Side-chain swaps in a minibinder against Burkholderia TonB

The surface this binder covers on TonB, an energy transducer from Burkholderia, is an exposed strand edge, together with the loops at either end of it and small parts of a neighboring strand and loop. The binder, 75 residues long, lays its second strand along that edge and rests its third helix beside it. All structures and outcomes here come from computational prediction, and none has been measured at the bench.

Target sequence: MPSNTSQTQTQTQTQTQTQTQTQAAPAPATPRFVTHPECALVKPDYPPQSLRMGEHGTVLVELETDAGGSVVVARVVTGSGYPRLDAAAREAVLASRCASHVENGTQIAIRARAPITFNLDD

Starting binder: GWLQVDLGDVYLLLPLTEIARAAAENPDRNSPAYRRYRRARRRIRREGRRAIRRARREGRSPSEALFAAARRVLA

The predicted pose of the binder on its target:
Amino acid sequence: MPSNTSQTQTQTQTQTQTQTQTQAAPAPATPRFVTHPECALVKPDYPPQSLRMGEHGTVLVELETDAGGSVVVARVVTGSGYPRLDAAAREAVLASRCASHVENGTQIAIRARAPITFNLDD
Amino acid sequence: GWLQVDLGDVYLLLPLTEIARAAAENPDRNSPAYRRYRRARRRIRREGRRAIRRARREGRSPSEALFAAARRVLA
């Protein structure tokens, strides 16, 4: 009962399947756009000068996450009209996280647009 | 639209577009649609804060616990 008959063949097939499992299934170039992701956005610091000046509004920030949901890119798509608010919103989004997005059992990076509102009642 | 919940240090954004859209389309903050929106926000705020505190005590990810709690409330 030679040990090389079953175990050797099985180990060889496992190595071959391991290489197959490491195929480039991940799509590294373009994150998938998600219209309404689940995100925990860091609350931006209201710039003190903006509070004193009565500046308010909504900043639309586009974000990109890595596969684990950490935000790695943020850019202002539609500004509030006030650069201080826009900058505060972008920095807060960069520090944020979204839920992992899973397709076909694989976590993937996403792209989304999030509205950040500065309200004077805050 | 989004369901946006202020948890103090973070805003939680969720895909609850029907409730959020209905509230946005009705300017009356006393309307039934806006009251549903406010109730959902309060429930998620309460359950989300509880989930974050528990996750921190147990050494688990606060953000993942928050997302799970929000999904449970919306179920």
């Amino acid at each position: 009962m030679p040990s090389n008959t079953s175990q050797t063949q099985t180990q060889t097939q496992t190595q071959t399947q391991t290489q197959t499992q490491t195929q480039a299934a991940p799509a590294p170039a373009t994150p998938r756009f998600v219209t309404h992701p689940e995100c925990a956005l860091v609350k931006p610091d209201y710039p003190p000068q903006s509070l004193r000046m009565g500046e308010h509004g909504t900043v639309l920030v586009e974000l990109e996450t890595d596969a684990g949901g950490s935000v790695v890119v943020a850019r202002v798509v539609t500004g509030s009209g006030y650069p201080r608010l826009d900058a505060a919103a972008r920095e807060a989004v960069l520090a944020s996280r979204c839920a992992s997005h899973v397709e076909n059992g694989t976590q993937i990076a996403i792209r989304a647009r999030a509205p950040i509102t500065f309200n004077l009642d805050d | 639209g989004w369901l946006q919940v202020d948890l103090g240090d973070v805003y939680l954004l969720l895909p609850l577009t029907e409730i959020a859209r209905a509230a946005a389309e009705n300017p009356d903050r006393n309307s039934p649609a806006y009251r549903r929106y406010r109730r959902a926000r309060r429930r998620i705020r309460r359950e989300g804060r509880r989930a974050i505190r528990r996750a921190r005590r147990e050494g688990r990810s606060p953000s993942e616990a928050l997302f799970a709690a929000a999904r449970r409330v919306l179920a």

In the starting model, the binder's Asp9, Tyr11 and Leu13 form backbone hydrogen bonds with TonB's Lys43, Leu41 and Cys39, respectively. The binder's Trp2 lies against the target's His36, Pro37 and Pro115, while Phe67 on the third helix covers the target's Glu38, Cys39, Ala40, Cys98 and Ala99. Salt bridges join the binder's Asp6 to Lys43 and its Arg71 to Glu38. Every swap below is in the binder, and each variant is compared with the baseline, meaning the best design up to that point.

The first variant combines Pro15Val with Ser61Asp and is predicted to bind far worse. Pro15, in the second strand, originally sits against TonB's His36 and Glu38, while Ser61 is a loop residue with no lasting hold on the target. The variant cannot be placed on TonB with confidence. Proline's ring restricts the backbone in a way valine does not, which could matter here, but the paired change leaves the cause open. Neither swap is kept.

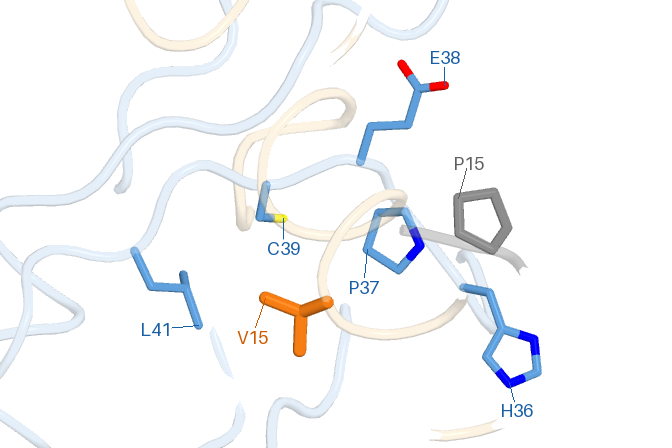
Pro15Val laid onto the earlier design's pose near TonB's His36 and Glu38, with the old side chain in gray, the new one in orange and target residues in blue. Dashes in these pictures mark polar contacts in a single prediction; a bond that most other predictions lack is treated as absent in the text.

Tyr11Ile is predicted to bind far better and becomes the baseline. Isoleucine preserves this strand position's backbone hydrogen bond to TonB's Leu41 and its contact with Lys43, giving up only tyrosine's contact with Pro44. Elsewhere, the binder's Val10 trades Leu41 for Ala40, Asp6 nestles against Lys43, and Ser63 meets the target's Arg97. Isoleucine branches close to the backbone and favors strand geometry, so it may help the two strands settle together.

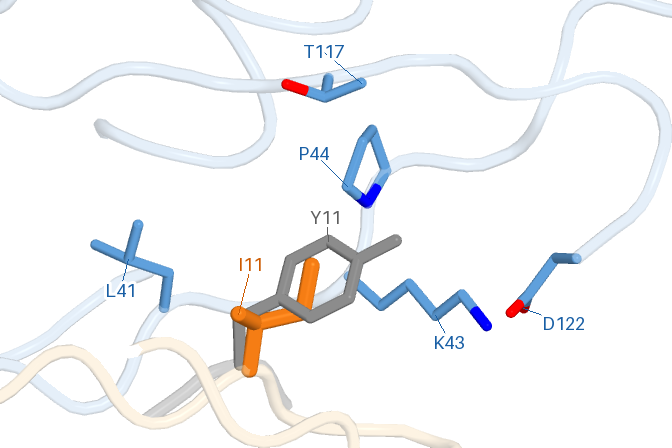
Tyr11Ile beside TonB's Leu41, Lys43 and Pro44.

Glu64Arg is expected to hurt, so it is dropped. Glu64, near the start of the third helix, only grazes TonB's Ala99 and Ser100, and arginine finds no stable partner. The binder's Trp2 also loses Pro37, and Asp6 fits less closely against Lys43. A positive charge may be unwelcome at the start of a helix, where acids are usually stabilizing, and in the neighborhood of the target's Arg97.

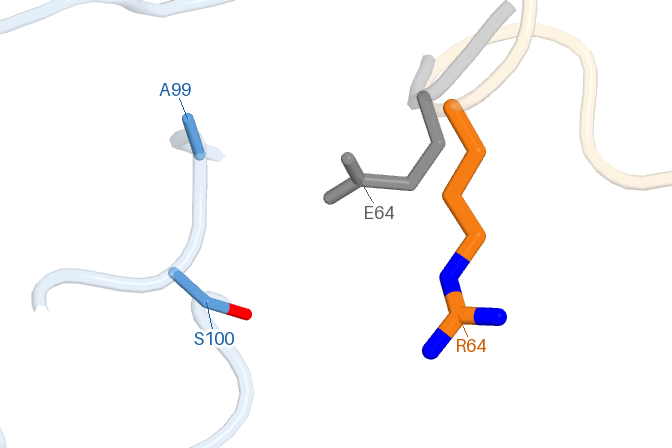
Glu64Arg with TonB's Ala99 and Ser100.

Glu64His is also predicted to bind worse, and the baseline stands. Histidine likewise lets go of the light touch on TonB's Ala99 and Ser100, and the binder's Gly1 loses its backbone hydrogen bond to His36. Since histidine is mostly neutral, the common factor in these two variants may be removal of the acid.

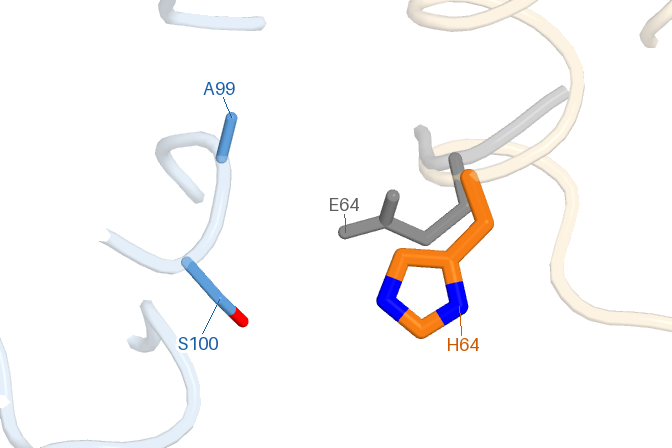
Glu64His with TonB's Ala99 and Ser100.

Leu66Ile together with Arg71Ser is computed to be strongly unfavorable and is discarded. Both sit in the third helix, where Leu66 brushes TonB's Ala40 and Arg71 pairs with Glu38. No reliable complex emerges for the variant. Serine cannot replace the salt bridge, and isoleucine suits a helix less well than leucine, so either swap could contribute.

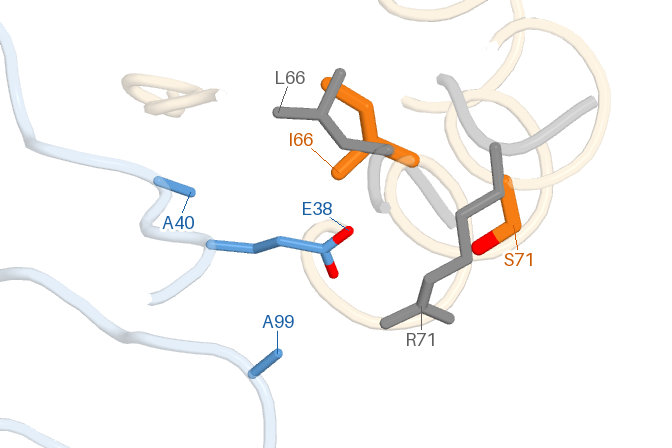
Arg71Ser and Leu66Ile laid onto the earlier design's pose near TonB's Glu38, Ala40 and Ala99.

Ser61Asp, this time alone, is expected to help and joins the baseline. Where serine had no regular partner, aspartate forms a salt bridge with TonB's Arg97, although the binder's Asp6 loses some close contact with Lys43. The loop just before the third helix appears well placed to offer that arginine an acid. This also points toward Pro15Val as the trouble in the first variant, though that variant still had Tyr11.

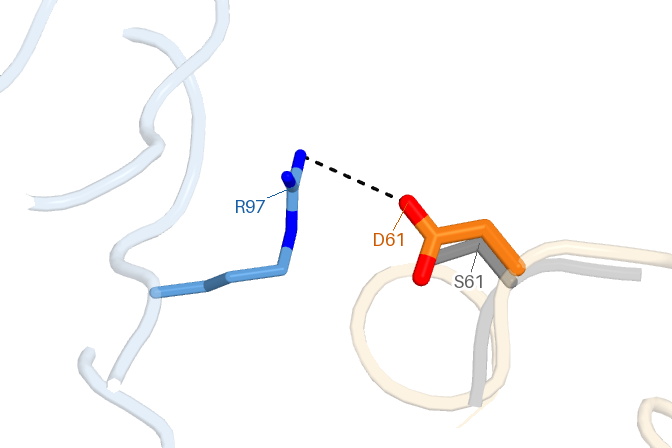
Ser61Asp beside TonB's Arg97.

With Leu16Asp, the design is predicted to bind much worse, so leucine stays. Leu16, in the loop after the second strand, has no consistent contact with TonB. Aspartate does reach the target's His36, and the binder's Pro15 picks up Glu38, but Gly1 loses its hydrogen bond to His36. Those changes do not readily explain so large a setback. Leucine may be supporting the binder's own fold.

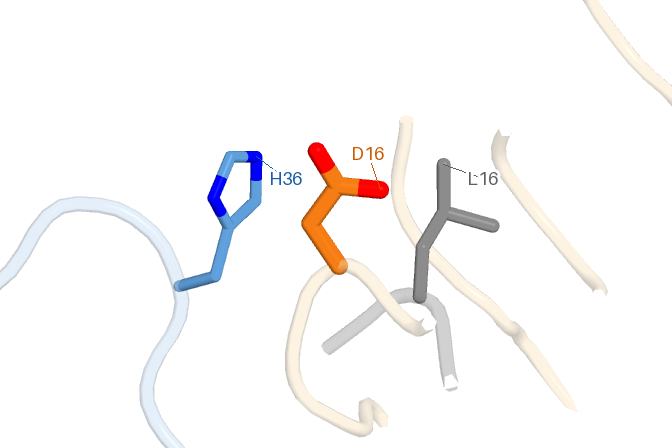
Leu16Asp beside TonB's His36.

Phe67Met is expected to hurt badly and is not kept. From the third helix, methionine still reaches TonB's Glu38, Cys39, Cys98 and Ala99, but it misses Ala40. New contacts from the binder's Leu13 to Ala114 and Pro115, and from Asp6 to Lys43, do not compensate. A rigid, flat ring probably fills this patch of mostly small residues better than a flexible chain can.

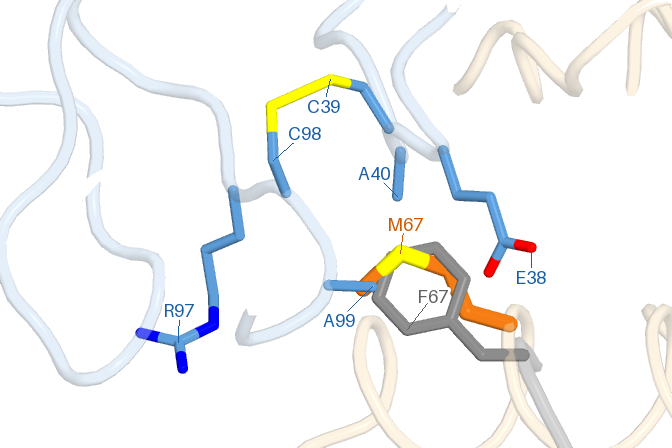
Phe67Met among TonB's Glu38, Cys39, Ala40, Cys98 and Ala99.

The pair Val10Asp and Ile11Tyr is computed to be highly unfavorable, leaving the baseline unchanged. Val10 had rested on TonB's Ala40, with Ile11 bonded to Leu41 and leaning on Lys43, whereas the variant has no dependable position on the target. Aspartate is a poor strand former and puts a charge at a nonpolar contact. However, the variant also undoes an earlier gain, so the damage cannot be assigned to aspartate alone.

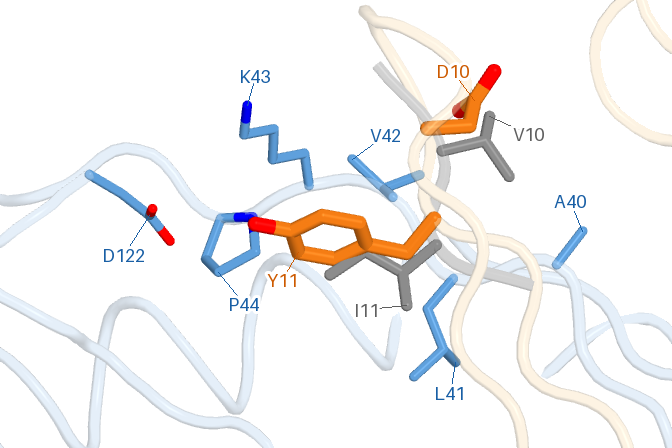
Val10Asp and Ile11Tyr along TonB's Ala40, Leu41, Val42 and Lys43.

Leu12Thr is predicted to bind far worse and is set aside. Leu12 lies in the middle of the second strand and only skims TonB's Cys39, yet with threonine the binder's placement becomes uncertain. So faint a contact hardly accounts for that. The larger, greasier leucine may brace the strand against the rest of the binder.

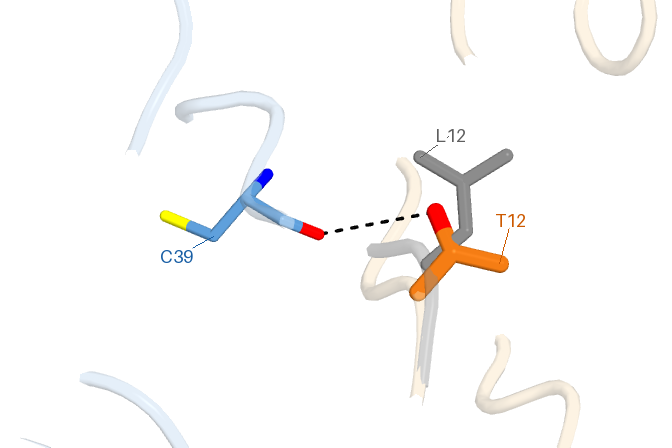
Leu12Thr near TonB's Cys39.

Combining Leu14Tyr with Leu66Lys is expected to hurt severely, and both are dropped. In the baseline, Leu14 lies against TonB's Glu38 and Leu66 lightly touches Ala40, but the variant yields no trustworthy arrangement. Tyrosine could crowd the strand pairing, or lysine could bring a charge into a nonpolar spot. The result does not separate these possibilities.

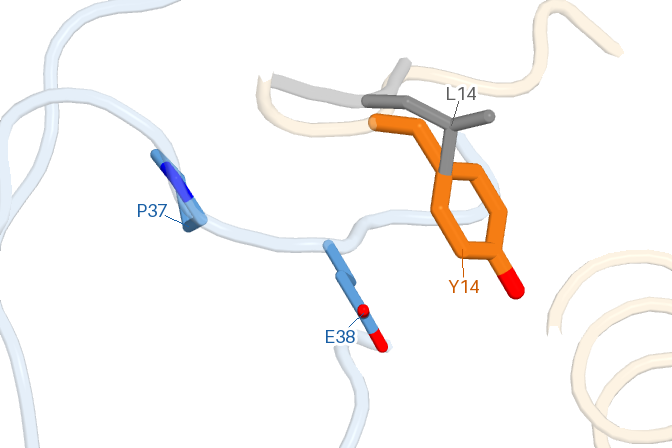
Leu14Tyr near TonB's Pro37 and Glu38.

Phe67Tyr is computed to be very unfavorable, so phenylalanine remains. The swap adds just a hydroxyl to the ring covering TonB's Glu38, Cys39, Ala40, Cys98 and Ala99, and the model can no longer settle on a complex. The patch probably lacks either room or a hydrogen-bonding partner for that group. Taken with methionine, this suggests that both shape and nonpolar character matter here.

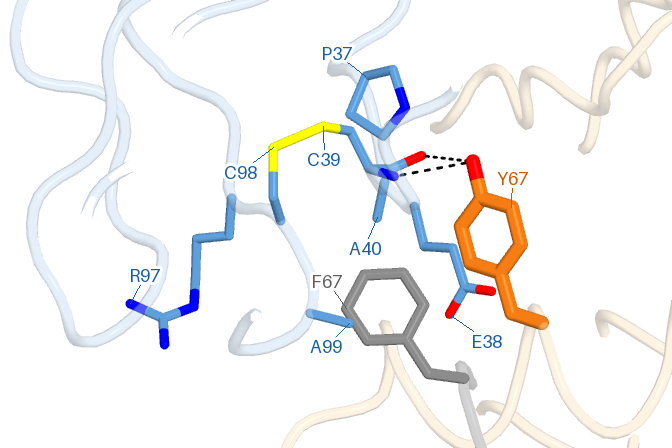
Phe67Tyr among TonB's Glu38, Cys39, Ala40, Cys98 and Ala99.

The variant carrying Leu14Met and Glu64Asp is predicted to bind better and becomes the baseline. Methionine lies against TonB's Glu38 much as leucine did, while aspartate gives up glutamate's slight contact with Ala99 and Ser100. No new interaction explains the gain, and neither swap can take the credit alone. Unlike arginine and histidine, aspartate keeps position 64 acidic, which fits the idea that charge matters more there than direct contact.

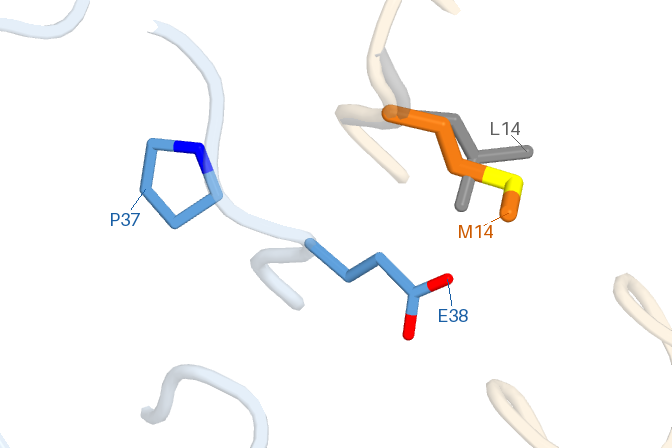
Leu14Met near TonB's Pro37 and Glu38.

Met14Thr is expected to hurt, and methionine is retained. Threonine replaces the snug contact against TonB's Glu38 with a hydrogen bond to it, and the binder's Pro15 also comes to touch that glutamate. An exposed hydrogen bond competes with water, so it may be worth less than the coverage a longer nonpolar side chain provides.

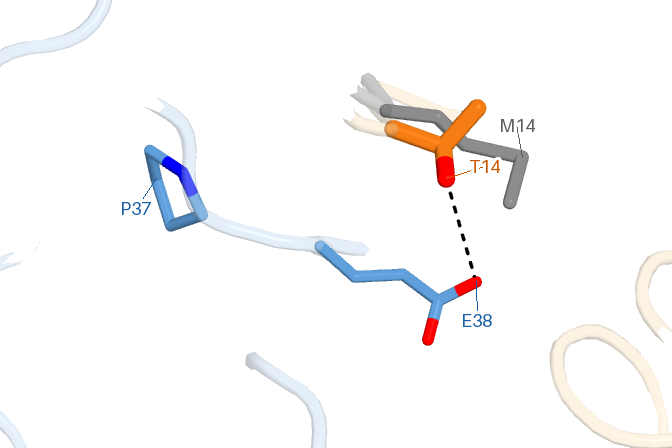
Met14Thr near TonB's Pro37 and Glu38.

The reversal Ile11Tyr, made by itself, is computed to be unfavorable and is not adopted. Tyrosine keeps the backbone bond to TonB's Leu41 and the contact with Lys43, and the binder's Val10 regains Leu41. The contacts offer no clear reason for the drop, but isoleucine has now come out ahead in two backgrounds, consistent with a benefit from its strand preference.

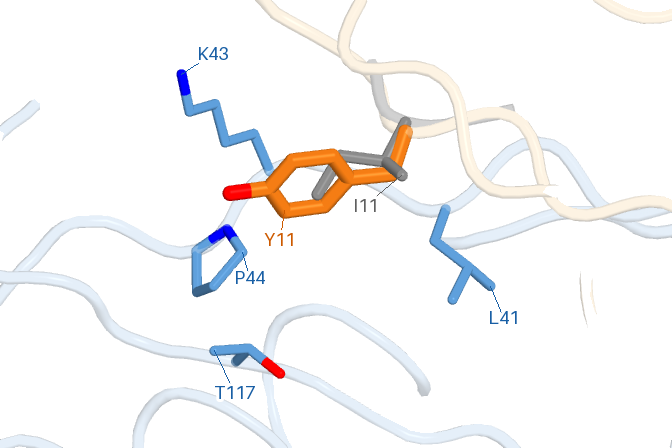
Ile11Tyr beside TonB's Leu41, Lys43 and Pro44.

Leu12Thr, tried on the current baseline, is again predicted to bind much worse and is dropped. This time a complex can be modelled, with threonine skimming TonB's Cys39 just as leucine does and the binder's Pro15 adding a contact with Glu38. The interface looks almost the same, which supports a role for Leu12 within the binder itself.

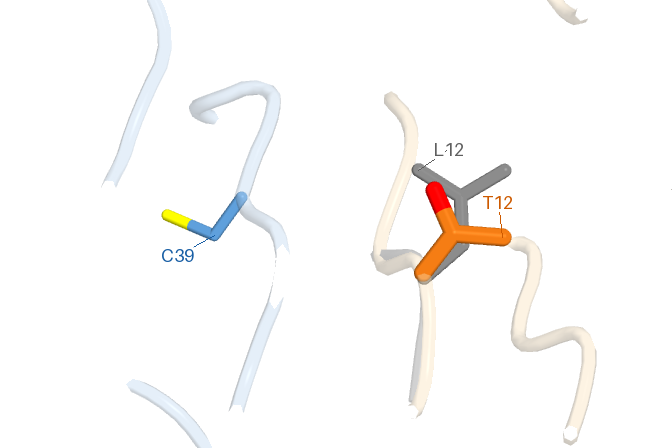
Leu12Thr on the updated baseline, near TonB's Cys39.

Leu13Asp paired with Phe67Trp is expected to hurt greatly, and neither is kept. Leu13 normally bonds to the backbone of TonB's Cys39 and rests against Leu41, while Phe67 covers the adjoining patch. The variant finds no convincing position. Aspartate would set a charge against the target's leucine, and tryptophan may be too bulky for the patch, but their effects cannot be told apart.

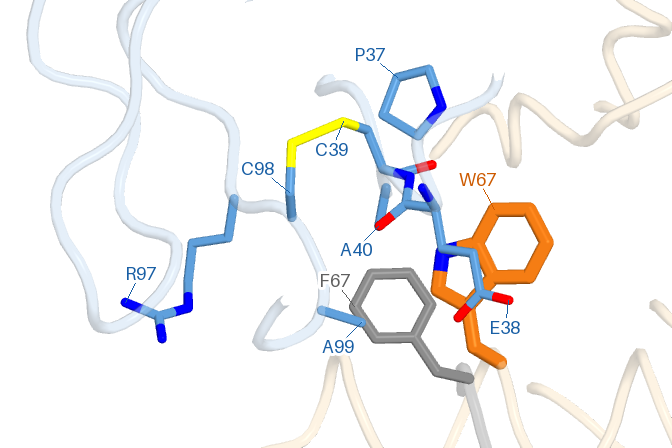
Phe67Trp among TonB's Glu38, Cys39, Ala40, Cys98 and Ala99.

Ser63Pro is predicted to bind about as well as the baseline, which keeps its serine. Both side chains sit against TonB's Arg97. Proline is often tolerated in the first turn of a helix, as it seems to be here, and the serine hydroxyl appears dispensable.

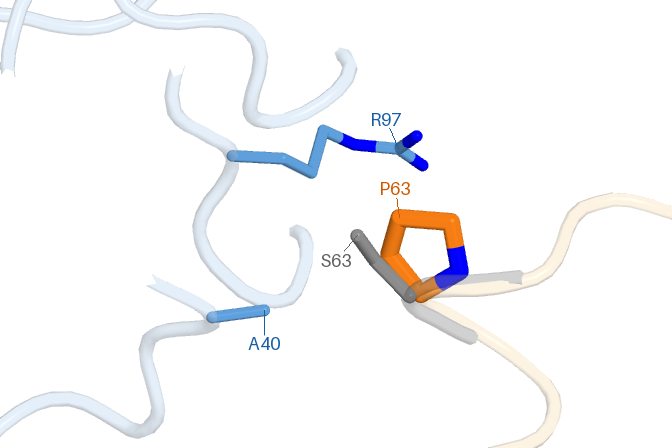
Ser63Pro near TonB's Ala40 and Arg97.

Ile11Glu with Phe67His is computed to be strongly unfavorable and is discarded. Ile11 had lain along TonB's Leu41 and Lys43, and Phe67 over the patch around Cys39 and Cys98, but the variant's placement is unreliable. Glutamate might in principle pair with Lys43, yet it favors strands less than isoleucine, and histidine offers a smaller, more polar ring than phenylalanine. Either or both could be responsible.

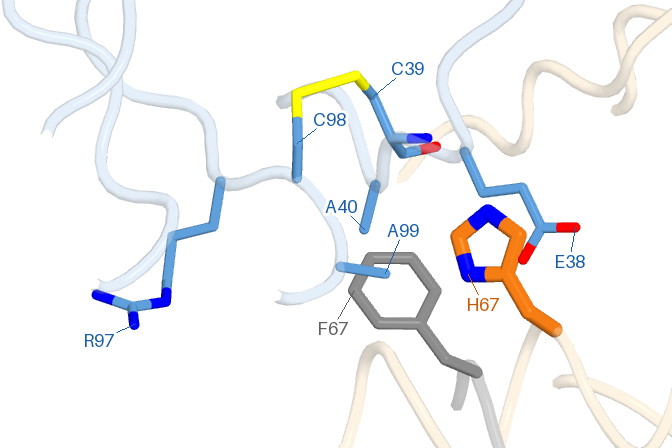
Phe67His among TonB's Glu38, Cys39, Ala40, Cys98 and Ala99.

The best design overall carries Tyr11Ile, Leu14Met, Ser61Asp and Glu64Asp. It is predicted to bind far better than the starting binder, and its interface is modelled with confidence.

Final binder: GWLQVDLGDVILLMPLTEIARAAAENPDRNSPAYRRYRRARRRIRREGRRAIRRARREGRDPSDALFAAARRVLA

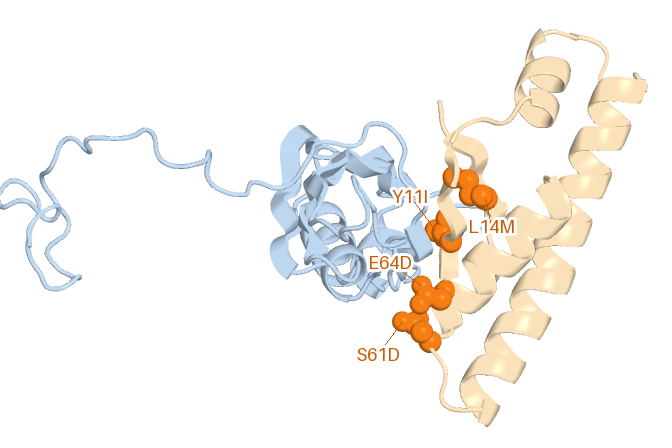
The whole final complex, with TonB in pale blue, the binder in pale orange and the side chains that differ from the start as orange spheres.

For this face of TonB, the predictions favor a binder strand whose positions 9, 11 and 13 pair with the backbone of the target's Lys43, Leu41 and Cys39. Along that strand they prefer isoleucine to tyrosine at 11, leucine to threonine at 12, and methionine to threonine at 14. Val10, Leu13 and Pro15 supply nonpolar contacts and look worth keeping, though each was changed only alongside another swap. Trp2, never varied, covers the target's His36, Pro37 and Pro115.

On the helix, the predictions favor phenylalanine at 67, over the patch formed by TonB's Glu38, Cys39, Ala40, Cys98 and Ala99. Around this core, the modelled charges are complementary: an acid at 61 for the target's Arg97, Asp6 for Lys43 and Arg71 for Glu38, with only the first tested in isolation. Position 64 does best with an acid, and 63 accepts serine or proline. The swaps to avoid are methionine or tyrosine at 67, arginine or histidine at 64, and small polar replacements for the nonpolar residues at 12, 14 and 16, even when they appear to add a contact.